The surface this nanobody covers is a patch of helices and loops, where aromatic and aliphatic side chains lie among charged and polar ones. It belongs to a DsbA family protein from Paracoccaceae.

Target sequence: MPHRPSRRDVMTAATASMLVLALPRAAAAEPYMEDVALGADDAPVTVIEYASFTCPHCAAFHVNTWPEIKKAYVDTGKVRFILREVYFDRYGLWASMVARCGGEAGFYPMADQFLKKQDQWSRSQDIAAEIQKIGRLNGLSAEAINACLSDQDYAKALIERYQNFATADDVRSTPSFLINGEKHTGNLSAEEFSALLDKHL

Starting nanobody: EVQLLESGGGEVQPGGSLRLSCAASGFTFSNYDMSWYRQAPGKQREWVSHIEKGGRTNVAESVKGRFTISRDNAKNTLYLQMSSLRAEDTAVYYCARNEWKGPGTADVWGQGTLVTVKP

This is the structural model for those sequences.
Amino acid sequence: MPHRPSRRDVMTAATASMLVLALPRAAAAEPYMEDVALGADDAPVTVIEYASFTCPHCAAFHVNTWPEIKKAYVDTGKVRFILREVYFDRYGLWASMVARCGGEAGFYPMADQFLKKQDQWSRSQDIAAEIQKIGRLNGLSAEAINACLSDQDYAKALIERYQNFATADDVRSTPSFLINGEKHTGNLSAEEFSALLDKHL
Amino acid sequence: EVQLLESGGGEVQPGGSLRLSCAASGFTFSNYDMSWYRQAPGKQREWVSHIEKGGRTNVAESVKGRFTISRDNAKNTLYLQMSSLRAEDTAVYYCARNEWKGPGTADVWGQGTLVTVKP
Repeated sequence: MPHRPSRRDVMTAATASMLVLALPRAAAAEPYMEDVALGADDAPVTVIEYASFTCPHCAAFHVNTWPEIKKAYVDTGKVRFILREVYFDRYGLWASMVARCGGEAGFYPMADQFLKKQDQWSRSQDIAAEIQKIGRLNGLSAEAINACLSDQDYAKALIERYQNFATADDVRSTPSFLINGEKHTGNLSAEEFSALLDKHL
Repeated sequence: EVQLLESGGGEVQPGGSLRLSCAASGFTFSNYDMSWYRQAPGKQREWVSHIEKGGRTNVAESVKGRFTISRDNAKNTLYLQMSSLRAEDTAVYYCARNEWKGPGTADVWGQGTLVTVKP
């Protein structure tokens, strides 16, 4: 009969355990393909914005209306907000590829920069250089940005996601909003948007 | 049939220059944005440069200041002028047509031309 090792035999091996704390490498995050929500998951109102990063009215909404709506409704738990990209042109797609390139947590900080700085990057002589600069200033390496911009399957998946959503919701212009499923179009003032939200509260 | 045929690849010394051409046929060339991509052995295909149908250009950071994309719509030809070449520029270079509607991903590819920068 073979002798079974005891637990005491295992514990007599005295090895100095040197805990090597490897510093986490700044790993490139996988692009995040799903909806990214702001606000409470159980908010009574859900707002979906359909916006293009190259649409001037979308940038105007983001600068003139969004800060007040975020503070009064999203940050207070009244509204759950989702931005869905619309791709009218390649540069809006490229901005989205960079905005999602670093993962879920990076999406809204990056989208904020693309909308606030729209005139600067979208009217440049080298739009790709400006898009890549925004990505680098927001924590992406040049290598990660170029890998994302080179990835044809990633581009196709984003386009298909956009086409499926825009077809389902009959999106024909930007910005367009679904407020608990009710469709509203155009760059709305904070007063106009608040009035629409209050009807649902 | 839509065709893209690259030419002009070859061996070159570091710091040297090379001009790639892409002859397009079977479609109205002037209506399409065009791109160059490259693929080094063991690596993913990477974007190099893009030119709009109207002539605005975009380049990857790694080649900015060294590579220039251009087009001649009368000759249905896309070009990539490469200068200050480095060993890391060694790759098969592909001409690509971008879809004409919407955001426009690459939908037609050439067979590629090899550029070798000798160490």

Every structure here is predicted, and every binding outcome is computed from those structures rather than measured. Residues are numbered sequentially along each chain, without an antibody numbering scheme. Each trial makes one or two swaps in the incumbent, the best binder so far.

## Trial 1: D33→G

Consider D33→G in CDR1, which is predicted to worsen binding greatly. The aspartate rests against target R90 and forms a salt bridge with it. Glycine has neither the charge nor the reach, which may be why the variant cannot be placed reliably on the target.

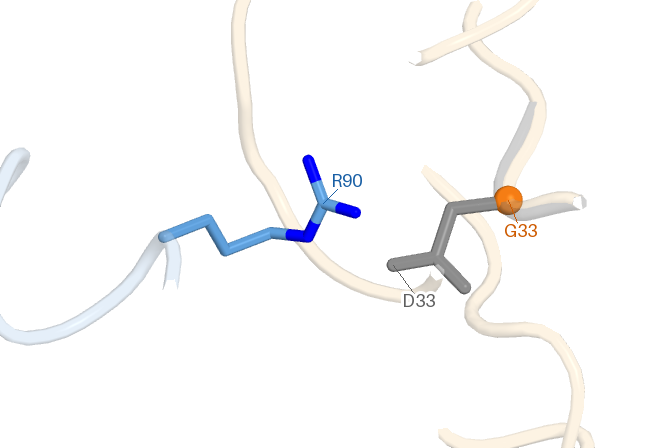
D33→G laid onto the earlier pose, with the old residue gray, the new one orange and target R90 blue. Only one of the repeated predictions is pictured each time, with dashes for its possible hydrogen bonds; the text follows the consensus of the predictions, so the two can differ.

## Trial 2: N58→Q and E99→R

Pairing N58→Q in CDR2 with E99→R in CDR3 likely disfavors complex formation strongly. Binder N58 lies against target Y91, W94 and A128, hydrogen bonding to Y91 and the backbone of I127 and A128. Binder E99 only grazes target R90, but an arginine there could repel it. No convincing complex emerges, and this trial cannot separate the swaps.

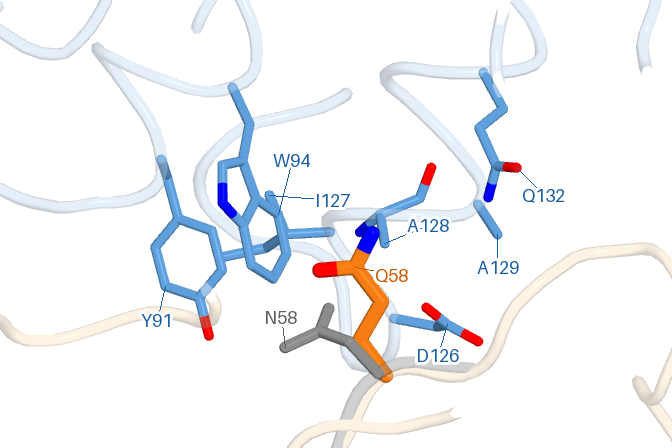
N58→Q laid onto the earlier pose, near target Y91, W94, I127 and A128.

## Trial 3: D33→Q and N98→P

Introducing D33→Q and N98→P sharply decreases predicted affinity. Both original residues touch target R90, and the variant has no dependable pose. Glutamine gives up the salt bridge, while proline may distort the base of CDR3.

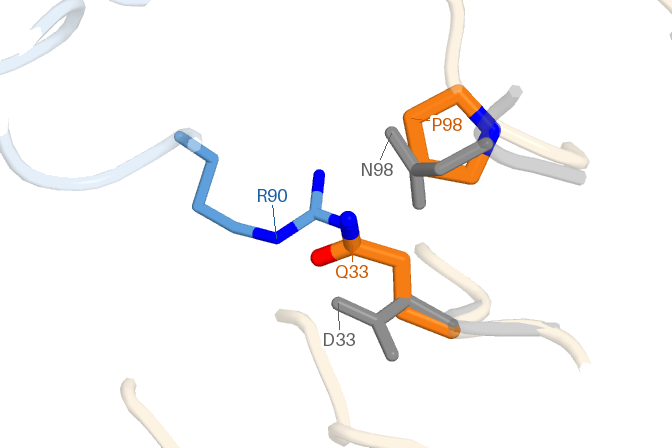
D33→Q and N98→P laid onto the earlier pose, beside target R90.

## Trial 4: N58→Q

Modelled affinity after N58→Q alone stands about level with the incumbent's. The longer amide loses the hydrogen bond to target Y91 but reaches the backbone of Q125. Elsewhere, binder E61 loses its salt bridge to target R136. The swap is not kept, but its mildness suggests that trial 2 suffered from E99→R or from the combination.

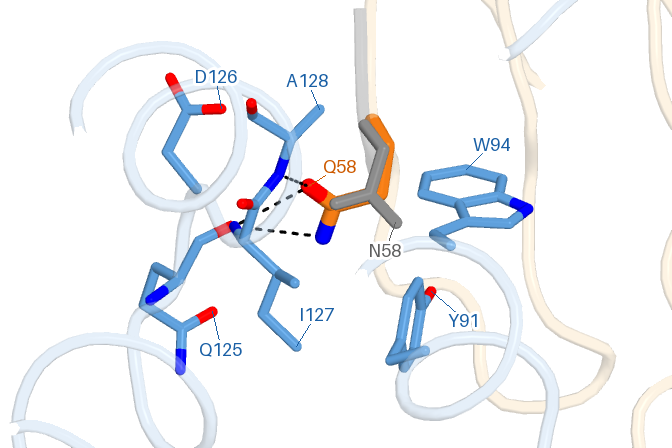
N58→Q with target Y91, W94 and Q125 through A128.

## Trial 5: N58→Y and V59→Y

Given N58→Y and V59→Y in CDR2, the variant is expected to fall far short of the incumbent. Binder Y58 still hydrogen bonds to target Y91 but loses the backbone bonds to I127 and A128, perhaps because a ring cannot fit where the amide did. Binder Y59 makes little contact, and the hold on target R90 also loosens.

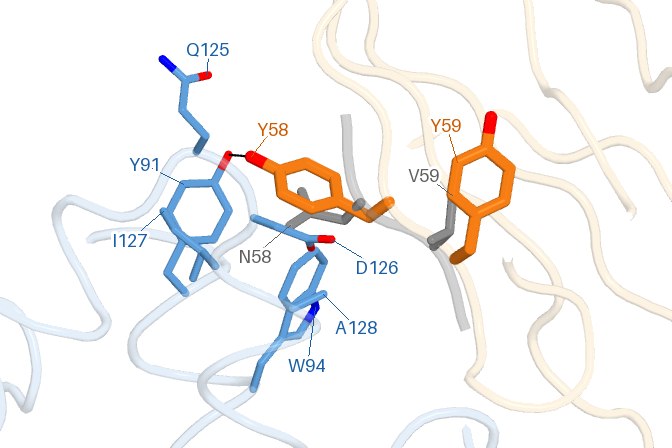
N58→Y and V59→Y with target Y91, W94 and Q125 through A128.

## Trial 6: G102→A

G102→A in CDR3 probably makes little difference to binding. Neither residue does more than brush the target. Binder P103 leaves target Y87, L93 and I159 for R90, while binder T105 meets target K156, so gains and losses may cancel.

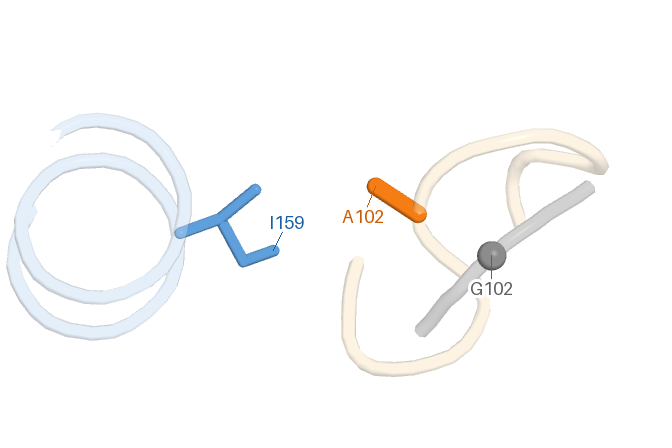
G102→A near target I159, with the old binder laid onto the new pose.

## Trial 7: D33→Q and R56→N

Consider D33→Q with R56→N, a pair predicted to weaken binding severely. In the incumbent, R56 of CDR2 leans on target I127, whereas the variant finds no clear placement. Either swap could contribute, but all three variants lacking binder D33 fare alike, pointing to its salt bridge with target R90.

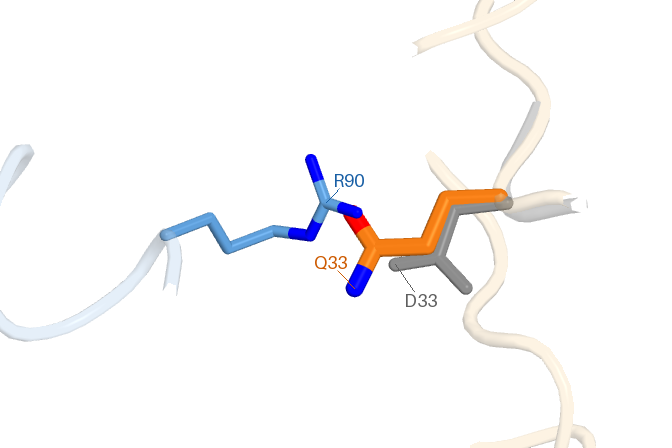
D33→Q laid onto the earlier pose, beside target R90.

## Trial 8: T105→Y

T105→Y in CDR3 likely leaves complex formation about unchanged. The ring settles against target K156 and I159, which threonine hardly reaches. That gain may be offset by lost hydrogen bonds to target I127 and R90. The starting design remains the incumbent.

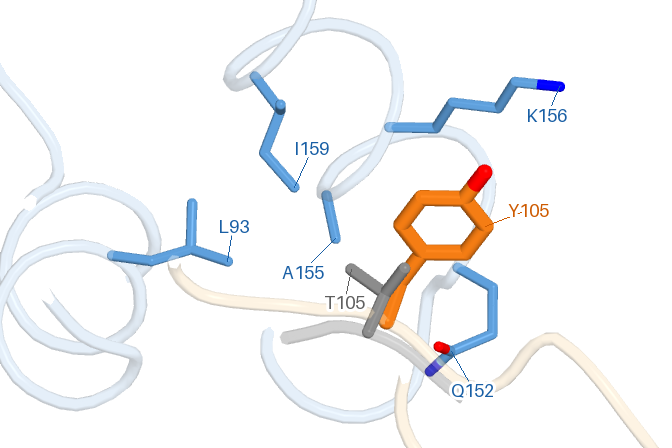
T105→Y with target L93, Q152, A155, K156 and I159.

## Trial 9: N98→D

Introducing N98→D into CDR3 increases predicted affinity, and the swap is carried forward. Aspartate is nearly the same shape as asparagine, so it keeps the contact with target R90 while adding a salt bridge alongside that of binder D33. The added charge appears to outweigh the loss of hydrogen bonds to that arginine from the backbone of binder P103 and G104.

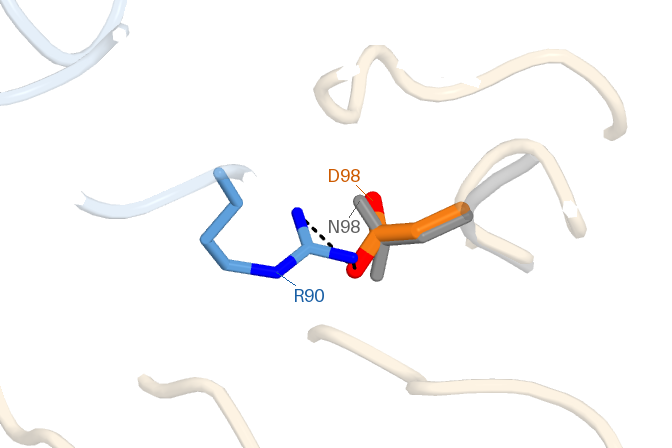
N98→D beside target R90.

## Trial 10: N58→Q

Computed affinity after N58→Q stands roughly level with that of the new incumbent. Glutamine again trades the hydrogen bond to target Y91 for one to the Q125 backbone, while keeping those to I127 and A128. Either amide seems to serve, and asparagine stays.

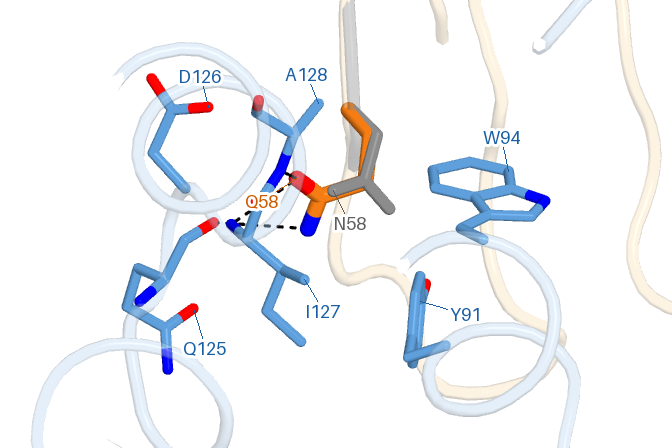
N58→Q among target Y91, W94 and Q125 through A128.

## Trial 11: E52→D and P103→H

Given E52→D in CDR2 and P103→H in CDR3, the variant is expected to surpass the incumbent, and both swaps are kept. The shorter acid retains its hydrogen bond to target Y91 but no longer lies against it. Histidine gives up proline's contacts with target Y87, L93 and I159, and its backbone bonds to Q152.

Binder T105 now engages target Q152 too, as binder Y37 lets go. This CDR3 rearrangement may explain the gain, though neither swap is tested alone.

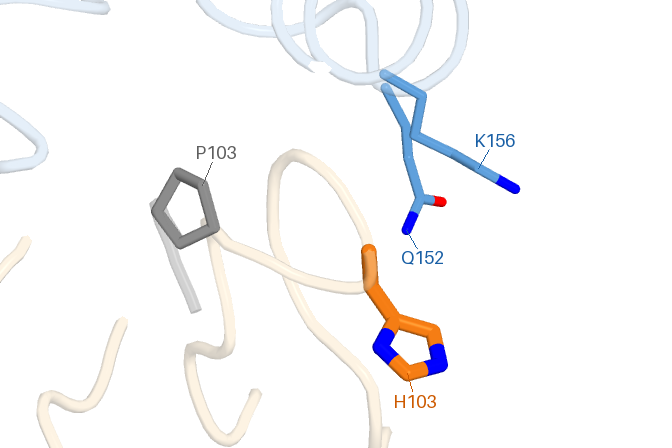
P103→H near target Q152 and K156, with the old binder laid onto the new pose.

## Trial 12: N58→D and A106→L

N58→D together with A106→L probably impairs binding badly. The new acid sits near the like charge of target D126 and loses the backbone bond to I127. In CDR3, leucine touches target Q152 but lacks alanine's backbone hydrogen bond to it. Either change could be costly.

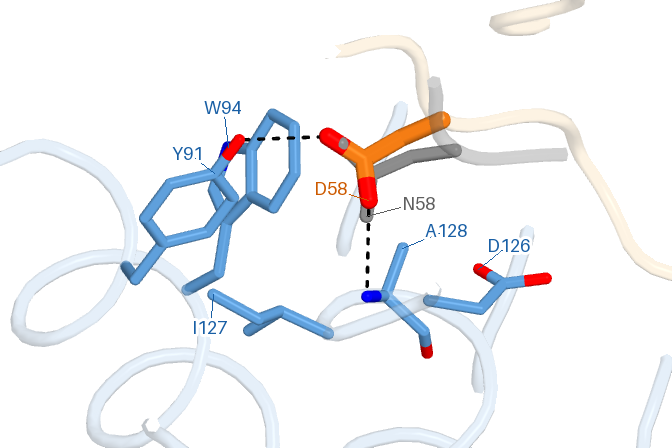
N58→D with target Y91, W94, D126, I127 and A128.

## Trial 13: W100→M

Consider W100→M in CDR3, which makes predicted binding much worse. In the incumbent, the tryptophan spreads across target Y87, F88, D89, R90 and L93. Methionine makes no lasting contact, and binder H103 and T105 lose their bonds to target Q152. The broad ring plausibly both covers this patch and positions the loop.

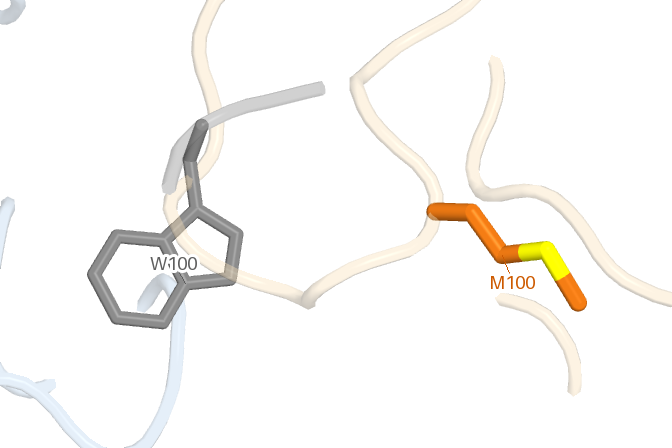
W100→M with the old binder laid onto the new pose and no target residue near enough to draw.

## Trial 14: N58→F and G104→Y

Combining N58→F with G104→Y likely disfavors complex formation heavily. The phenylalanine side chain cannot make asparagine's hydrogen bonds, and tyrosine adds bulk in CDR3 where glycine only skims the target. Without a trustworthy pose, the cause remains uncertain.

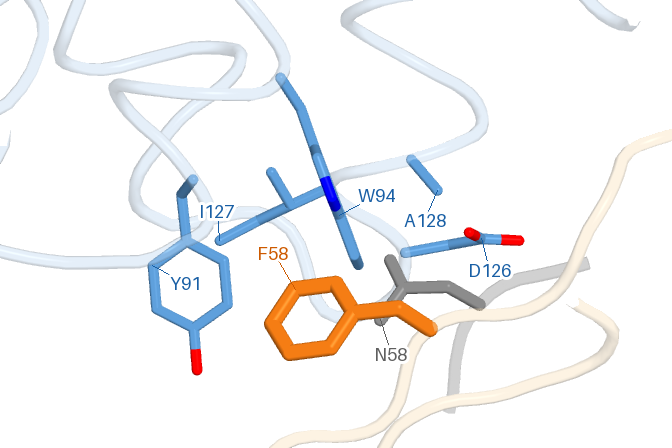
N58→F with target Y91, W94, D126, I127 and A128.

## Trial 15: W100→Q and G104→Y

Introducing W100→Q and G104→Y decreases predicted affinity. Glutamine, like methionine, fails to hold the patch that tryptophan covers. Binder Y104 moves in against target D89, R90, L93 and I159 and bonds to the F88 backbone. This may explain why the drop is smaller than in trial 13, although the replacements at position 100 also differ.

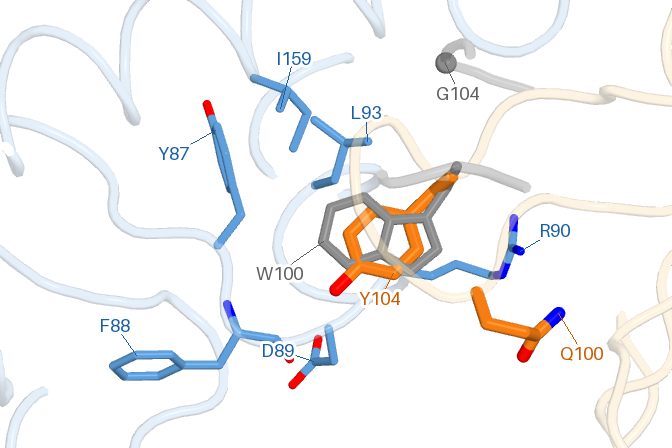
W100→Q and G104→Y near target Y87 through R90, L93 and I159, with the old binder laid onto the new pose.

## Trial 16: H103→P and A106→P

Modelled affinity after H103→P and A106→P stands below the incumbent's. Binder P103 recovers its contacts with target Y87, L93 and I159, but both swapped positions lose their backbone bonds to target Q152. Proline restricts the backbone and has no amide hydrogen to donate, which may suit this arrangement poorly.

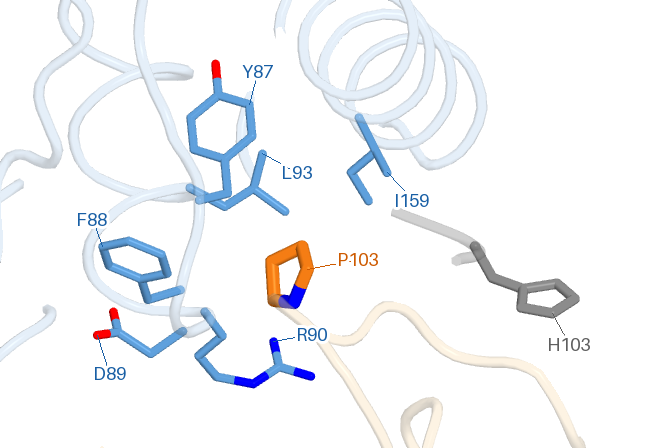
H103→P near target Y87 through R90, L93 and I159, with the old binder laid onto the new pose.

## What this target wants

The best design overall comes from trial 11. It carries E52→D, N98→D and P103→H, has a confidently modelled interface, and is predicted to bind far better than the start.

Final nanobody: EVQLLESGGGEVQPGGSLRLSCAASGFTFSNYDMSWYRQAPGKQREWVSHIDKGGRTNVAESVKGRFTISRDNAKNTLYLQMSSLRAEDTAVYYCARDEWKGHGTADVWGQGTLVTVKP

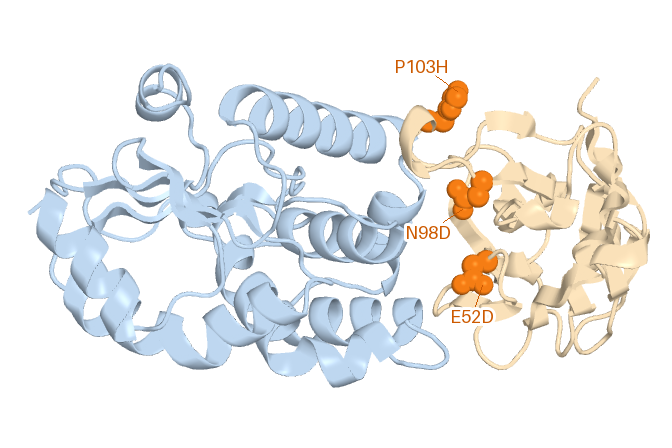
The final complex, with the target pale blue, the binder pale orange and the side chains changed from the start as orange spheres.

The predictions favor short acids at binder positions 33 and 98, both paired with target R90, and a broad aromatic at 100 covering the surrounding patch. They also favor a CDR3 that hydrogen bonds to target Q152 through positions 103, 105 and 106.

In CDR2, they favor a neutral amide at 58 to meet the backbone of target I127 and A128, and the best design keeps an acid at 52 bonded to target Y91. Binder W47, H50 and E61 also support the interface, though no trial varies them.

The changes to avoid, on these predictions, are removing the charge at 33 and replacing the tryptophan at 100. Aromatics or an acid at 58, and leucine or proline at 106, also look unfavorable, though that evidence comes only from paired swaps.